# Shaping an antibody against a winged helix domain

The target is an ArnR1-like winged helix-turn-helix domain-containing protein from an unclassified Methanothrix.

Target sequence: MTPEISLVNSGSRSKRRSEDVIVSQILGICTTGAGKTRILYQANLNSSRVNHFLEKLVKNGLVAETPRGARILYKTTHKGEELKERLDRLQNEMDELHTHLFKAEA

Starting antibody Fv, with its heavy and light chains each numbered sequentially: VH: QITLKESGPTLVKPTQTLTLTCTFSGFSFSTSDIYLSWIRQPPGKALEWLASINHYGQEYNNPSLKSRLTVTKDTSKNQVVLTMTNMDPVDTATYYCARLDVDDPIGAAFIIWGQGTLVTVSS VL: DIQMTQSPSSLSTSVGDRVTITCRASQDIGSNLAWYQQKPGKAPKLLIYAASSLQSGVASRFSGSGSGTDFTFTISSLQPEDVATYFCQQGDFPQPTFGQGTKLEIK

In silico complex, binder last:
């Protein structure tokens, strides 16, 4: 194999979650309804990043805004639940492919 | 009744490592909407958040201090432990254990505080 | 990090007066803002959470308002026991930050 490839030396980029993982996490957190502050802390995201994802998720009908008193709860829609299941299956398949690829090297 | 109590040394020499223990009671540290946190206040100055830990044991540290801070939990003893290395006189402060709740409608607020413990860093 | 700027830094007024303290965040924090009272030698006590919600057991003369970057804390009629330092706190992940405080005294 040339050039020699280090699978663990791609730098710090390998430590970051993909946007698909973040979307699946937010959809999971919002299954029973969640305020924005819960989403921040459970998804490990600051408010700027949470606003970015929620704007897209609401616009596309994946999360619904539900008034609760003076607050807004974010609740995953049926469409959002379907997307989460598909994202989770895809991630599992990618993980299985990755395992086969690197087990063969060992 | 929910309580938090800080314990540990009140006098530490420069370069030594500070270890403080927070003993909590009156609630279960088993939900994702609760963080146990360390906050300090130098005499006459503003409060500074140091670190938080969730019930899974994931810690979040003040970036300006994170190389010096470690927070761990011992669920069997209802304790959270702060370790802070390389102490300096500027670290002289009252150290508080506090419970951060991240639930609606509370938002992210420190609803319960310990009494605090003054730690003096001096030769 | 998110900087919190409090105004005024100190205030001296009379019993029965209306007290107003402001806090400005360096970026939009929505309603994720709390207010604390701290008396000398004591731990802070939560008064207001989520910008405007009164914590259980707190007197109704205390109130908060605002959203985004500008927040106001009000004592409708100052009482002698309200002599303390007051702080705002923002709760964005991962690092909560505090205002520098407002020392409130009675003339």
């Amino acid at each position: 194999m040339t050039p020699e490839i280090s699978l663990v030396n791609s730098g710090s980029r390998s430590k970051r979650r993909s946007e698909d993982v973040i979307v699946s996490q937010i959809l999971g957190i919002c299954t029973t309804g969640a305020g924005k502050t819960r989403i921040l802390y459970q998804a490990n995201l600051n408010s700027s990043r949470v606003n970015h994802f929620l704007e897209k998720l609401v616009k596309n009908g994946l999360v619904a805004e539900t008034p609760r008193g003076a607050r807004i709860l974010y609740k995953t829609t049926h469409k959002g639940e379907e997307l989460k299941e598909r994202l989770d299956r895809l991630q599992n398949e990618m993980d299985e492919l990755h395992t086969h690829l690197f087990k063969a090297e060992a | 009744q929910i309580t938090l109590k800080e314990s540990g040394p009140t006098l530490v020499k420069p370069t030594q490592t500070l270890t403080l223990t927070c003993t909590f009671s009156g609630f279960s540290f088993s939900t994702s909407d609760i963080y146990l946190s360390w906050i300090r206040q130098p005499p006459g100055k503003a409060l500074e958040w140091l670190a938080s830990i969730n019930h899974y044991g994931q810690e979040y540290n003040n970036p300006s201090l994170k190389s010096r801070l470690t927070v761990t939990k011992d669920t069997s003893k209802n304790q959270v432990v702060l370790t802070m290395t390389n102490m300096d006189p500027v670290d002289t402060a009252t150290y508080y254990c506090a419970r951060l709740d991240v639930d609606d409608p509370i938002g992210a607020a420190f609803i319960i505080w310990g009494q605090g413990t003054l730690v003096t860093v001096s030769s | 990090d998110i900087q919190m700027t409090q105004s005024p830094s100190s205030l001296s007024t009379s019993v029965g007066d209306r007290v107003t303290i402001t806090c400005r965040a360096s970026q939009d924090i929505g309603s994720n803002l709390a207010w604390y009272q701290q008396k000398p030698g004591k731990a802070p006590k939560l008064l207001i959470y989520a910008a405007s919600s009164l914590q259980s057991g707190v007197a109704s003369r205390f109130s908060g308002s605002g959203s985004g970057t500008d927040f106001t804390f009000t004592i409708s009629s100052l009482q002698p026991e309200d002599v303390a330092t007051y702080f705002c706190q923002q709760g964005d992940f991962p690092q909560p930050t505090f205002g520098q405080g407002t020392k409130l005294e009675i003339k």

All structures and binding effects described here are predicted by a computer model, not measured at the bench.

1. What does light F93→N do? Predicted binding is essentially unchanged, so the starting design remains the parent. The phenylalanine lies against target L40, Y41, N44 and L45, while the asparagine makes a backbone hydrogen bond to Y41. The pose shifts, and new bonds from heavy Q58 and Y60 to the target backbone may offset the lost packing.

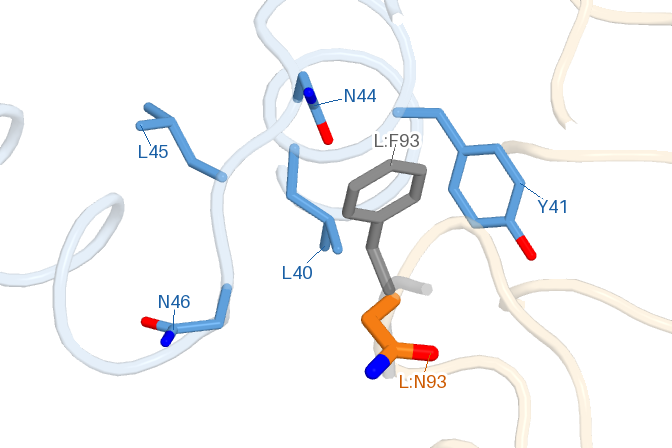
Light F93→N beside target L40, Y41, N44 and L45, with the old side chain gray, the new one orange and target residues blue. Dashes in these pictures mark polar contacts in a single prediction; the text follows the consensus of the predictions, so the two can differ.

2. How does heavy L100→I + heavy V102→R + light D92→Y fare? It ranks far lower, and the model cannot place it reliably. All three original residues contact target Y41, so the substitutions may disrupt the fit around that ring, though none can be singled out.

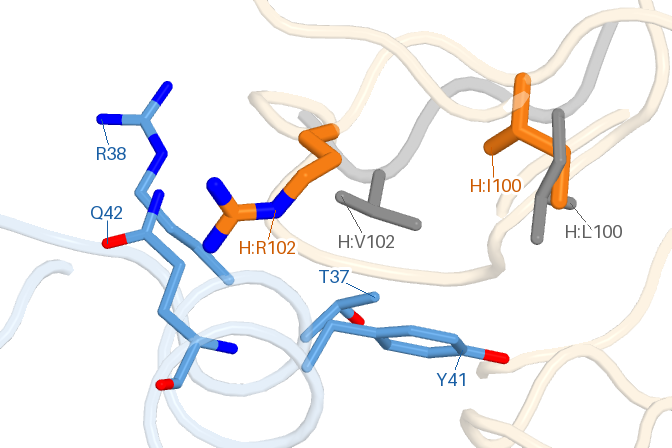
Heavy V102→R + heavy L100→I, overlaid on the parent's pose near target T37, R38, Y41 and Q42.

3. What about heavy S32→G + heavy G107→D + light D92→N + light F93→S? Predicted binding is improved, and this mutant becomes the parent. Where glycine only grazes target T37, heavy D107 in CDR-H3 hydrogen-bonds to it and forms a salt bridge with target R71. The pose shifts, heavy G32 loosens against target Q42, and the light substitutions give up packing and the bonds to target S47, although light S93 bonds to target Y41 through its backbone. The new charge pair plausibly contributes, but is not tested alone.

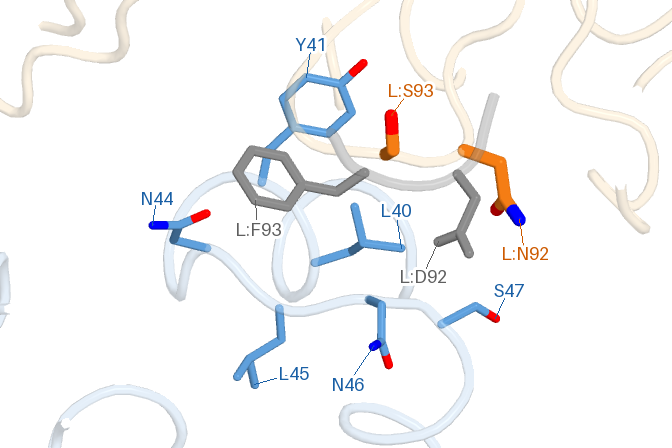
Light F93→S + light D92→N beside target L40, Y41 and N44 through S47.

4. Does heavy G32→A matter? It ranks about level with the parent and is not kept. The added methyl in CDR-H1 rests against target Q42, and heavy D33 gains a salt bridge to target R38. Heavy V102 loses its packing against that arginine, so the changes may cancel.

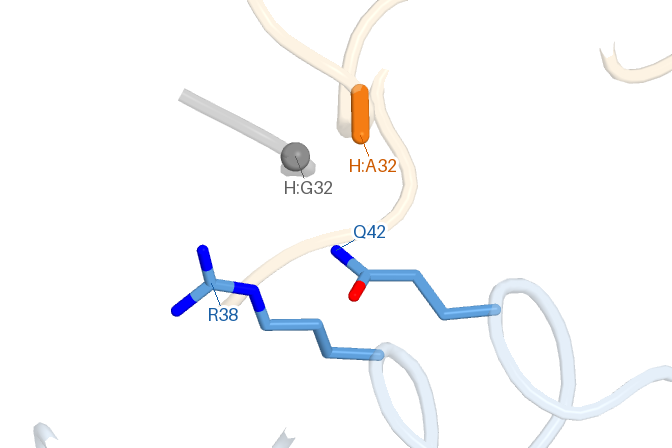
Heavy G32→A near target R38 and Q42.

5. What comes of heavy H55→R + heavy E59→Q + light N92→Y? Predicted binding is sharply reduced, with no dependable pose. Neither heavy position steadily contacts the target in the parent, and light N92 only brushes target L40 and S47, so the contacts explain little. Tyrosine may be too bulky here, or the more positive charge may suit this arginine-rich site poorly.

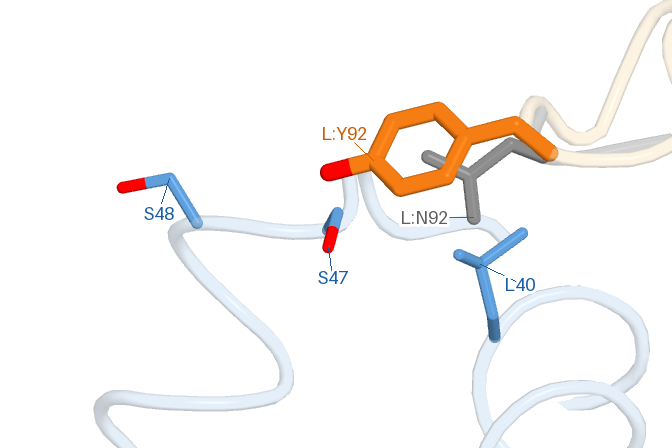
Light N92→Y, overlaid on the parent's pose near target L40, S47 and S48.

6. And heavy V102→S alone? The mutant ranks far lower, and its placement becomes uncertain. This CDR-H3 valine nestles against target R38 and Y41 while its backbone hydrogen-bonds to that of R38. Serine could make the same backbone bond, which suggests that valine's branched, nonpolar side chain is what matters.

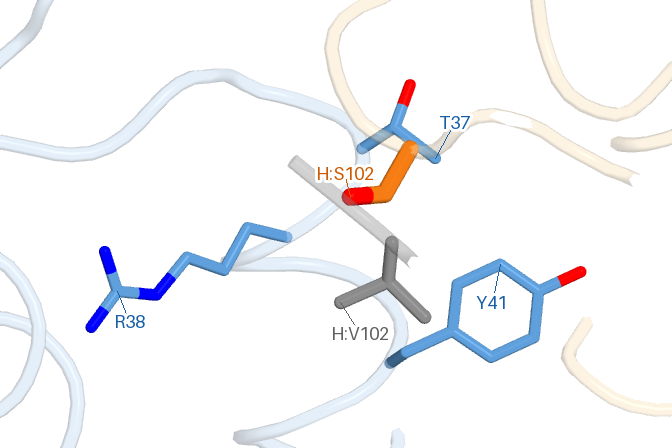
Heavy V102→S beside target T37, R38 and Y41.

7. What happens with light P94→N? Predicted binding is reduced. The proline sits against target L40 and N44, whereas the asparagine leans on Y41 and hydrogen-bonds to N44. That bond apparently cannot replace proline's nonpolar contact, or the stiffness its ring gives CDR-L3.

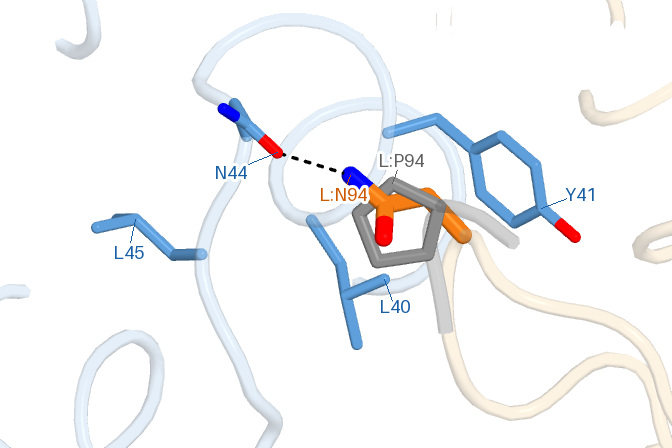
Light P94→N beside target L40, Y41, N44 and L45.

8. Where does heavy D33→T + heavy Y60→N + heavy D104→S land? It ranks about the same, and the parent stays. Heavy T33 still meets target R38, but heavy N60 scarcely reaches target N44, and heavy S104 gives up the salt bridge to target R71. The pose shifts, and new backbone bonds from heavy D103 to target R71 and light N92 to target S47 may compensate.

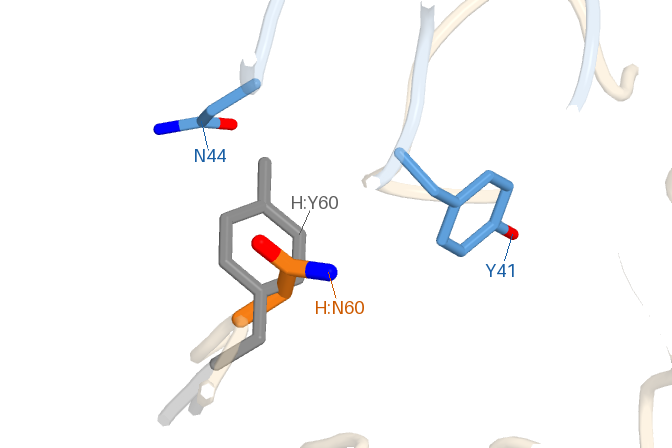
Heavy Y60→N near target Y41 and N44.

9. What is the effect of light S31→Y? It ranks higher and is carried forward. The CDR-L1 serine has no steady target contact, while the longer tyrosine just reaches target R71. Light P94 also gains contact with target L45. Aromatic rings pair well with arginine, but so faint a touch only partly explains the gain.

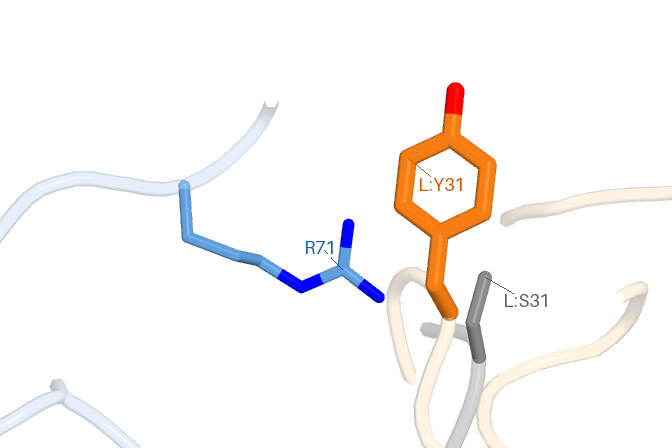
Light S31→Y near target R71.

10. How about heavy D33→G + heavy Y60→T + light Q95→H? Predicted binding is improved, making this the new parent. The smaller heavy residues only skim target R38 and N44, respectively, and the bonds from heavy Y60 to the backbone of target Y41 and Q42 disappear. Heavy Y35 now bonds to that backbone instead, while light H95 gains a faint contact with target N44. Trimming may let heavy Y35 settle in, though no substitution is isolated.

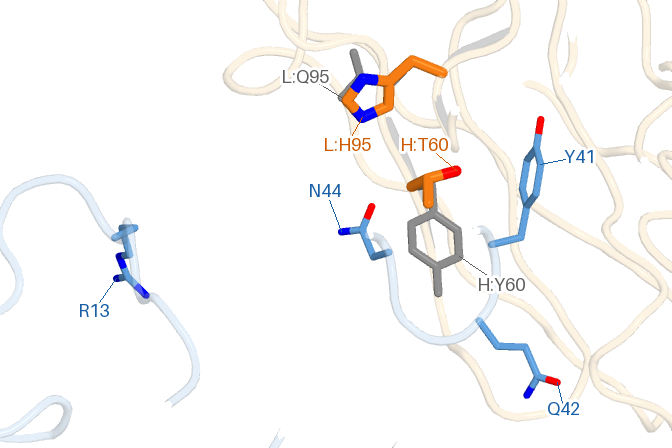
Heavy Y60→T + light Q95→H near target R13, Y41, Q42 and N44.

11. What follows from heavy T60→W + heavy D103→E + heavy P105→W + light P96→V? The mutant ranks far lower. The tryptophans add contacts with target N44 and R68, but heavy E103 loses the salt bridge to target R38, and light V96 draws back from target Y41. Heavy Y35 and V102 also lose their bonds to the target backbone. Added bulk seems a poor trade for these central contacts.

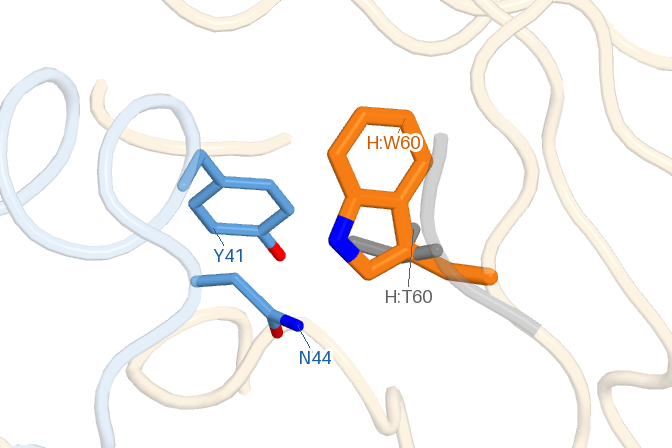
Heavy T60→W beside target Y41 and N44.

12. How does heavy D104→E + light S93→I + light P94→G compare? Predicted binding is greatly reduced. The glutamate still touches target R71 but, despite keeping the charge, lacks the aspartate's salt bridges to R68 and R71. Light I93 trades a backbone bond to target Y41 for contact with N46, and light G94 loses the packing against target L40 and N44. A looser CDR-L3 may contribute to the shifted pose.

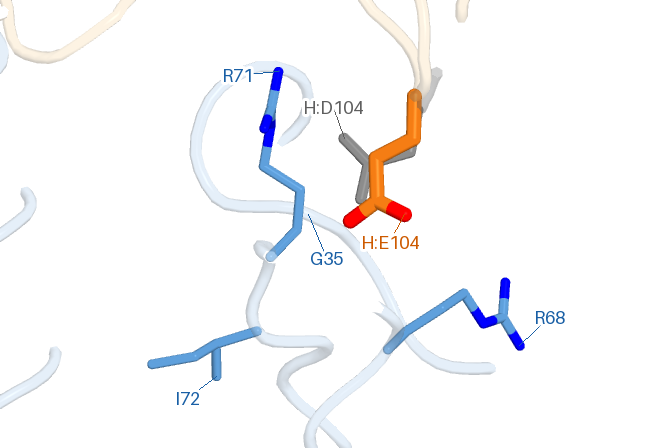
Heavy D104→E near target G35, R68, R71 and I72.

13. What does light P94→E bring? It ranks far lower, and no trustworthy pose emerges. A flexible, charged side chain replaces the ring resting on target L40 and N44. Together with mutant 7, this suggests that the position needs proline's compact shape or rigidity.

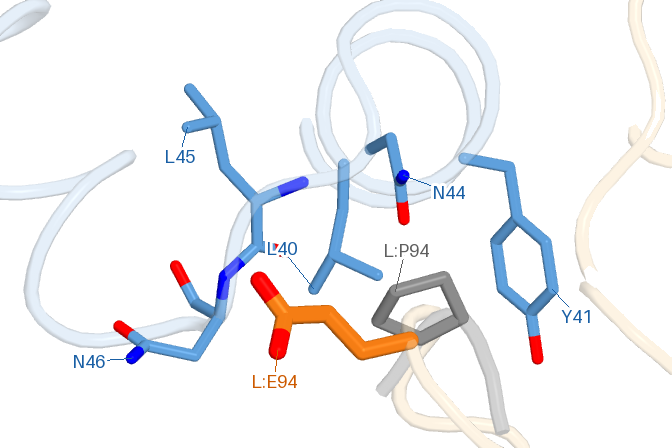
Light P94→E, overlaid on the parent's pose near target L40, Y41, N44 and L45.

14. What about heavy G33→Q + heavy Y35→K + heavy P105→E + light S93→W? Predicted binding is strongly reduced, and the model cannot settle on an arrangement. In the parent, heavy G33 and P105 only graze target R38 and R71, while heavy Y35 and light S93 both hydrogen-bond to target Y41. Disturbing the latter pair is a plausible but unproven cause.

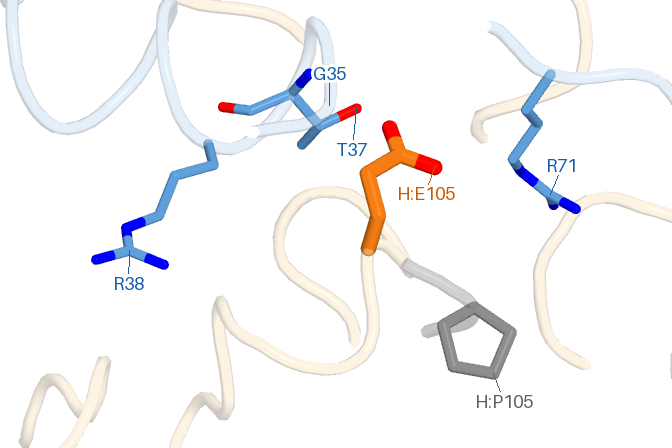
Heavy P105→E, overlaid on the parent's pose near target G35, T37, R38 and R71.

15. Where does heavy G33→N + heavy I106→Y + light G91→S rank? Lower than the parent. Heavy N33 sits more firmly against target R38, and heavy position 106 has no steady contact either way. Light S91 loses glycine's backbone bond to target Y41, perhaps because even a small side chain alters the loop's fit.

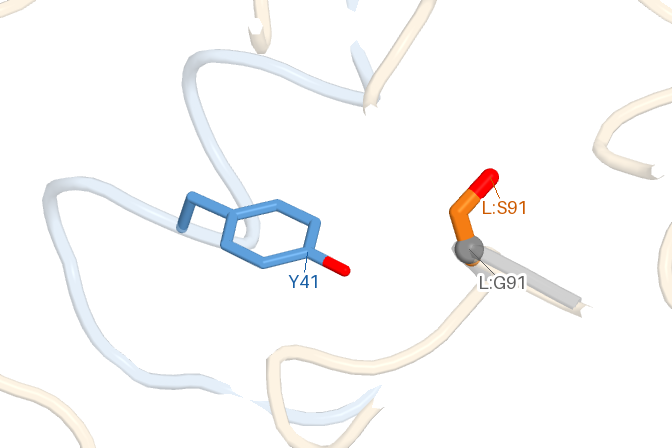
Light G91→S beside target Y41.

16. What results from heavy N54→L + heavy V102→L + light G91→V + light S93→H? This mutant ranks far lower. Heavy L54 presses closer to target Q42, and heavy L102 still meets target R38 and Y41 but loses its backbone bond to R38. The pose shifts, and both light positions and heavy Y35 lose their bonds to target Y41. The larger side chains may hold the backbones too far from their partners.

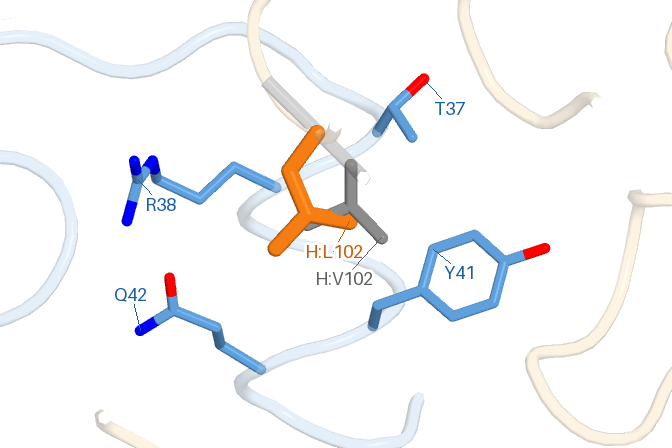
Heavy V102→L beside target T37, R38, Y41 and Q42.

17. How does heavy Y35→W + heavy D104→I + light G91→N do? Predicted binding is much reduced. Heavy W35 contacts target Y41 and Q42 without tyrosine's hydrogen bonds. Heavy I104 lies against target G35 and R71 but cannot form salt bridges, and light N91 loses the backbone bond to target Y41. Packing apparently does not make up for these polar links.

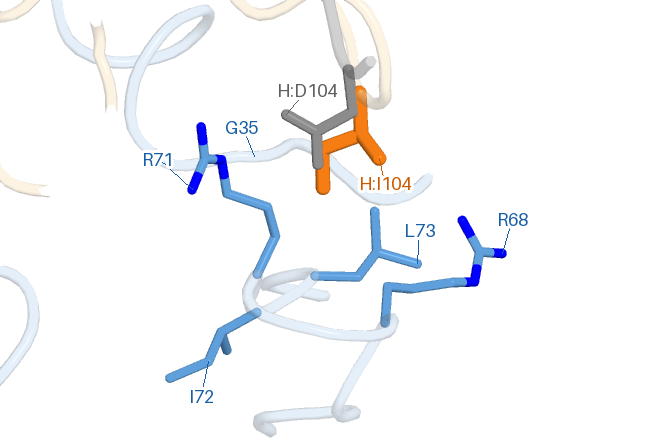
Heavy D104→I near target G35, R68, R71 and I72.

The best design is mutant 10, which ranks far higher than the start. It carries heavy S32→G + D33→G + Y60→T + G107→D and light S31→Y + D92→N + F93→S + Q95→H.

Final sequence: VH: QITLKESGPTLVKPTQTLTLTCTFSGFSFSTGGIYLSWIRQPPGKALEWLASINHYGQETNNPSLKSRLTVTKDTSKNQVVLTMTNMDPVDTATYYCARLDVDDPIDAAFIIWGQGTLVTVSS VL: DIQMTQSPSSLSTSVGDRVTITCRASQDIGYNLAWYQQKPGKAPKLLIYAASSLQSGVASRFSGSGSGTDFTFTISSLQPEDVATYFCQQGNSPHPTFGQGTKLEIK

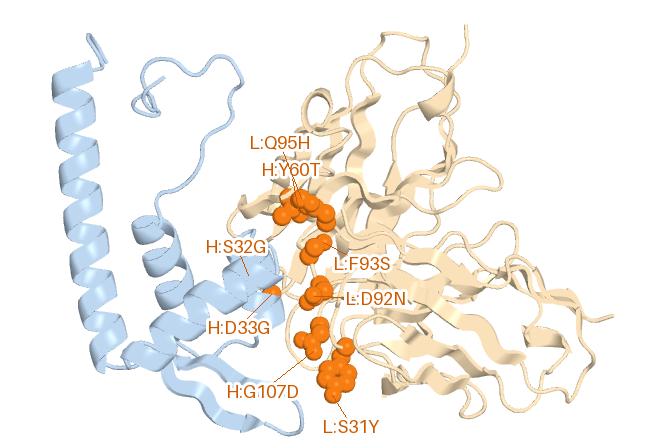
The final complex, with the target pale blue, the antibody pale orange and side chains that differ from the start as orange spheres.

The predictions favor a binder that closely surrounds target Y41. Heavy L100, V102 and A108 and light P96 supply compact nonpolar surfaces, heavy Y35 adds a ring and bonds to the target backbone, and light G91 and S93 offer backbone hydrogen bonds. Single substitutions make the strongest case for keeping valine at heavy 102 and proline at light 94, the latter against target L40 and N44.

Around this core, they favor short acidic side chains facing the target's arginines: heavy D103 for target R38, heavy D104 for target R68 and R71, and heavy D107 for target R71 and nearby T37. Heavy D104 is not indispensable, since serine is tolerated there in one combination. Tyrosine at light 31 helps on its own, while small residues at heavy 33 and 60 are supported only as part of a group.

The models disfavor serine at heavy 102 and polar or charged replacements for light P94. With less certainty, because the evidence comes from combinations, they also argue against replacing heavy Y35, lengthening the CDR-H3 aspartates, enlarging heavy V102 or light G91, and placing bulky residues at light 92 or, in the later parent, light 93.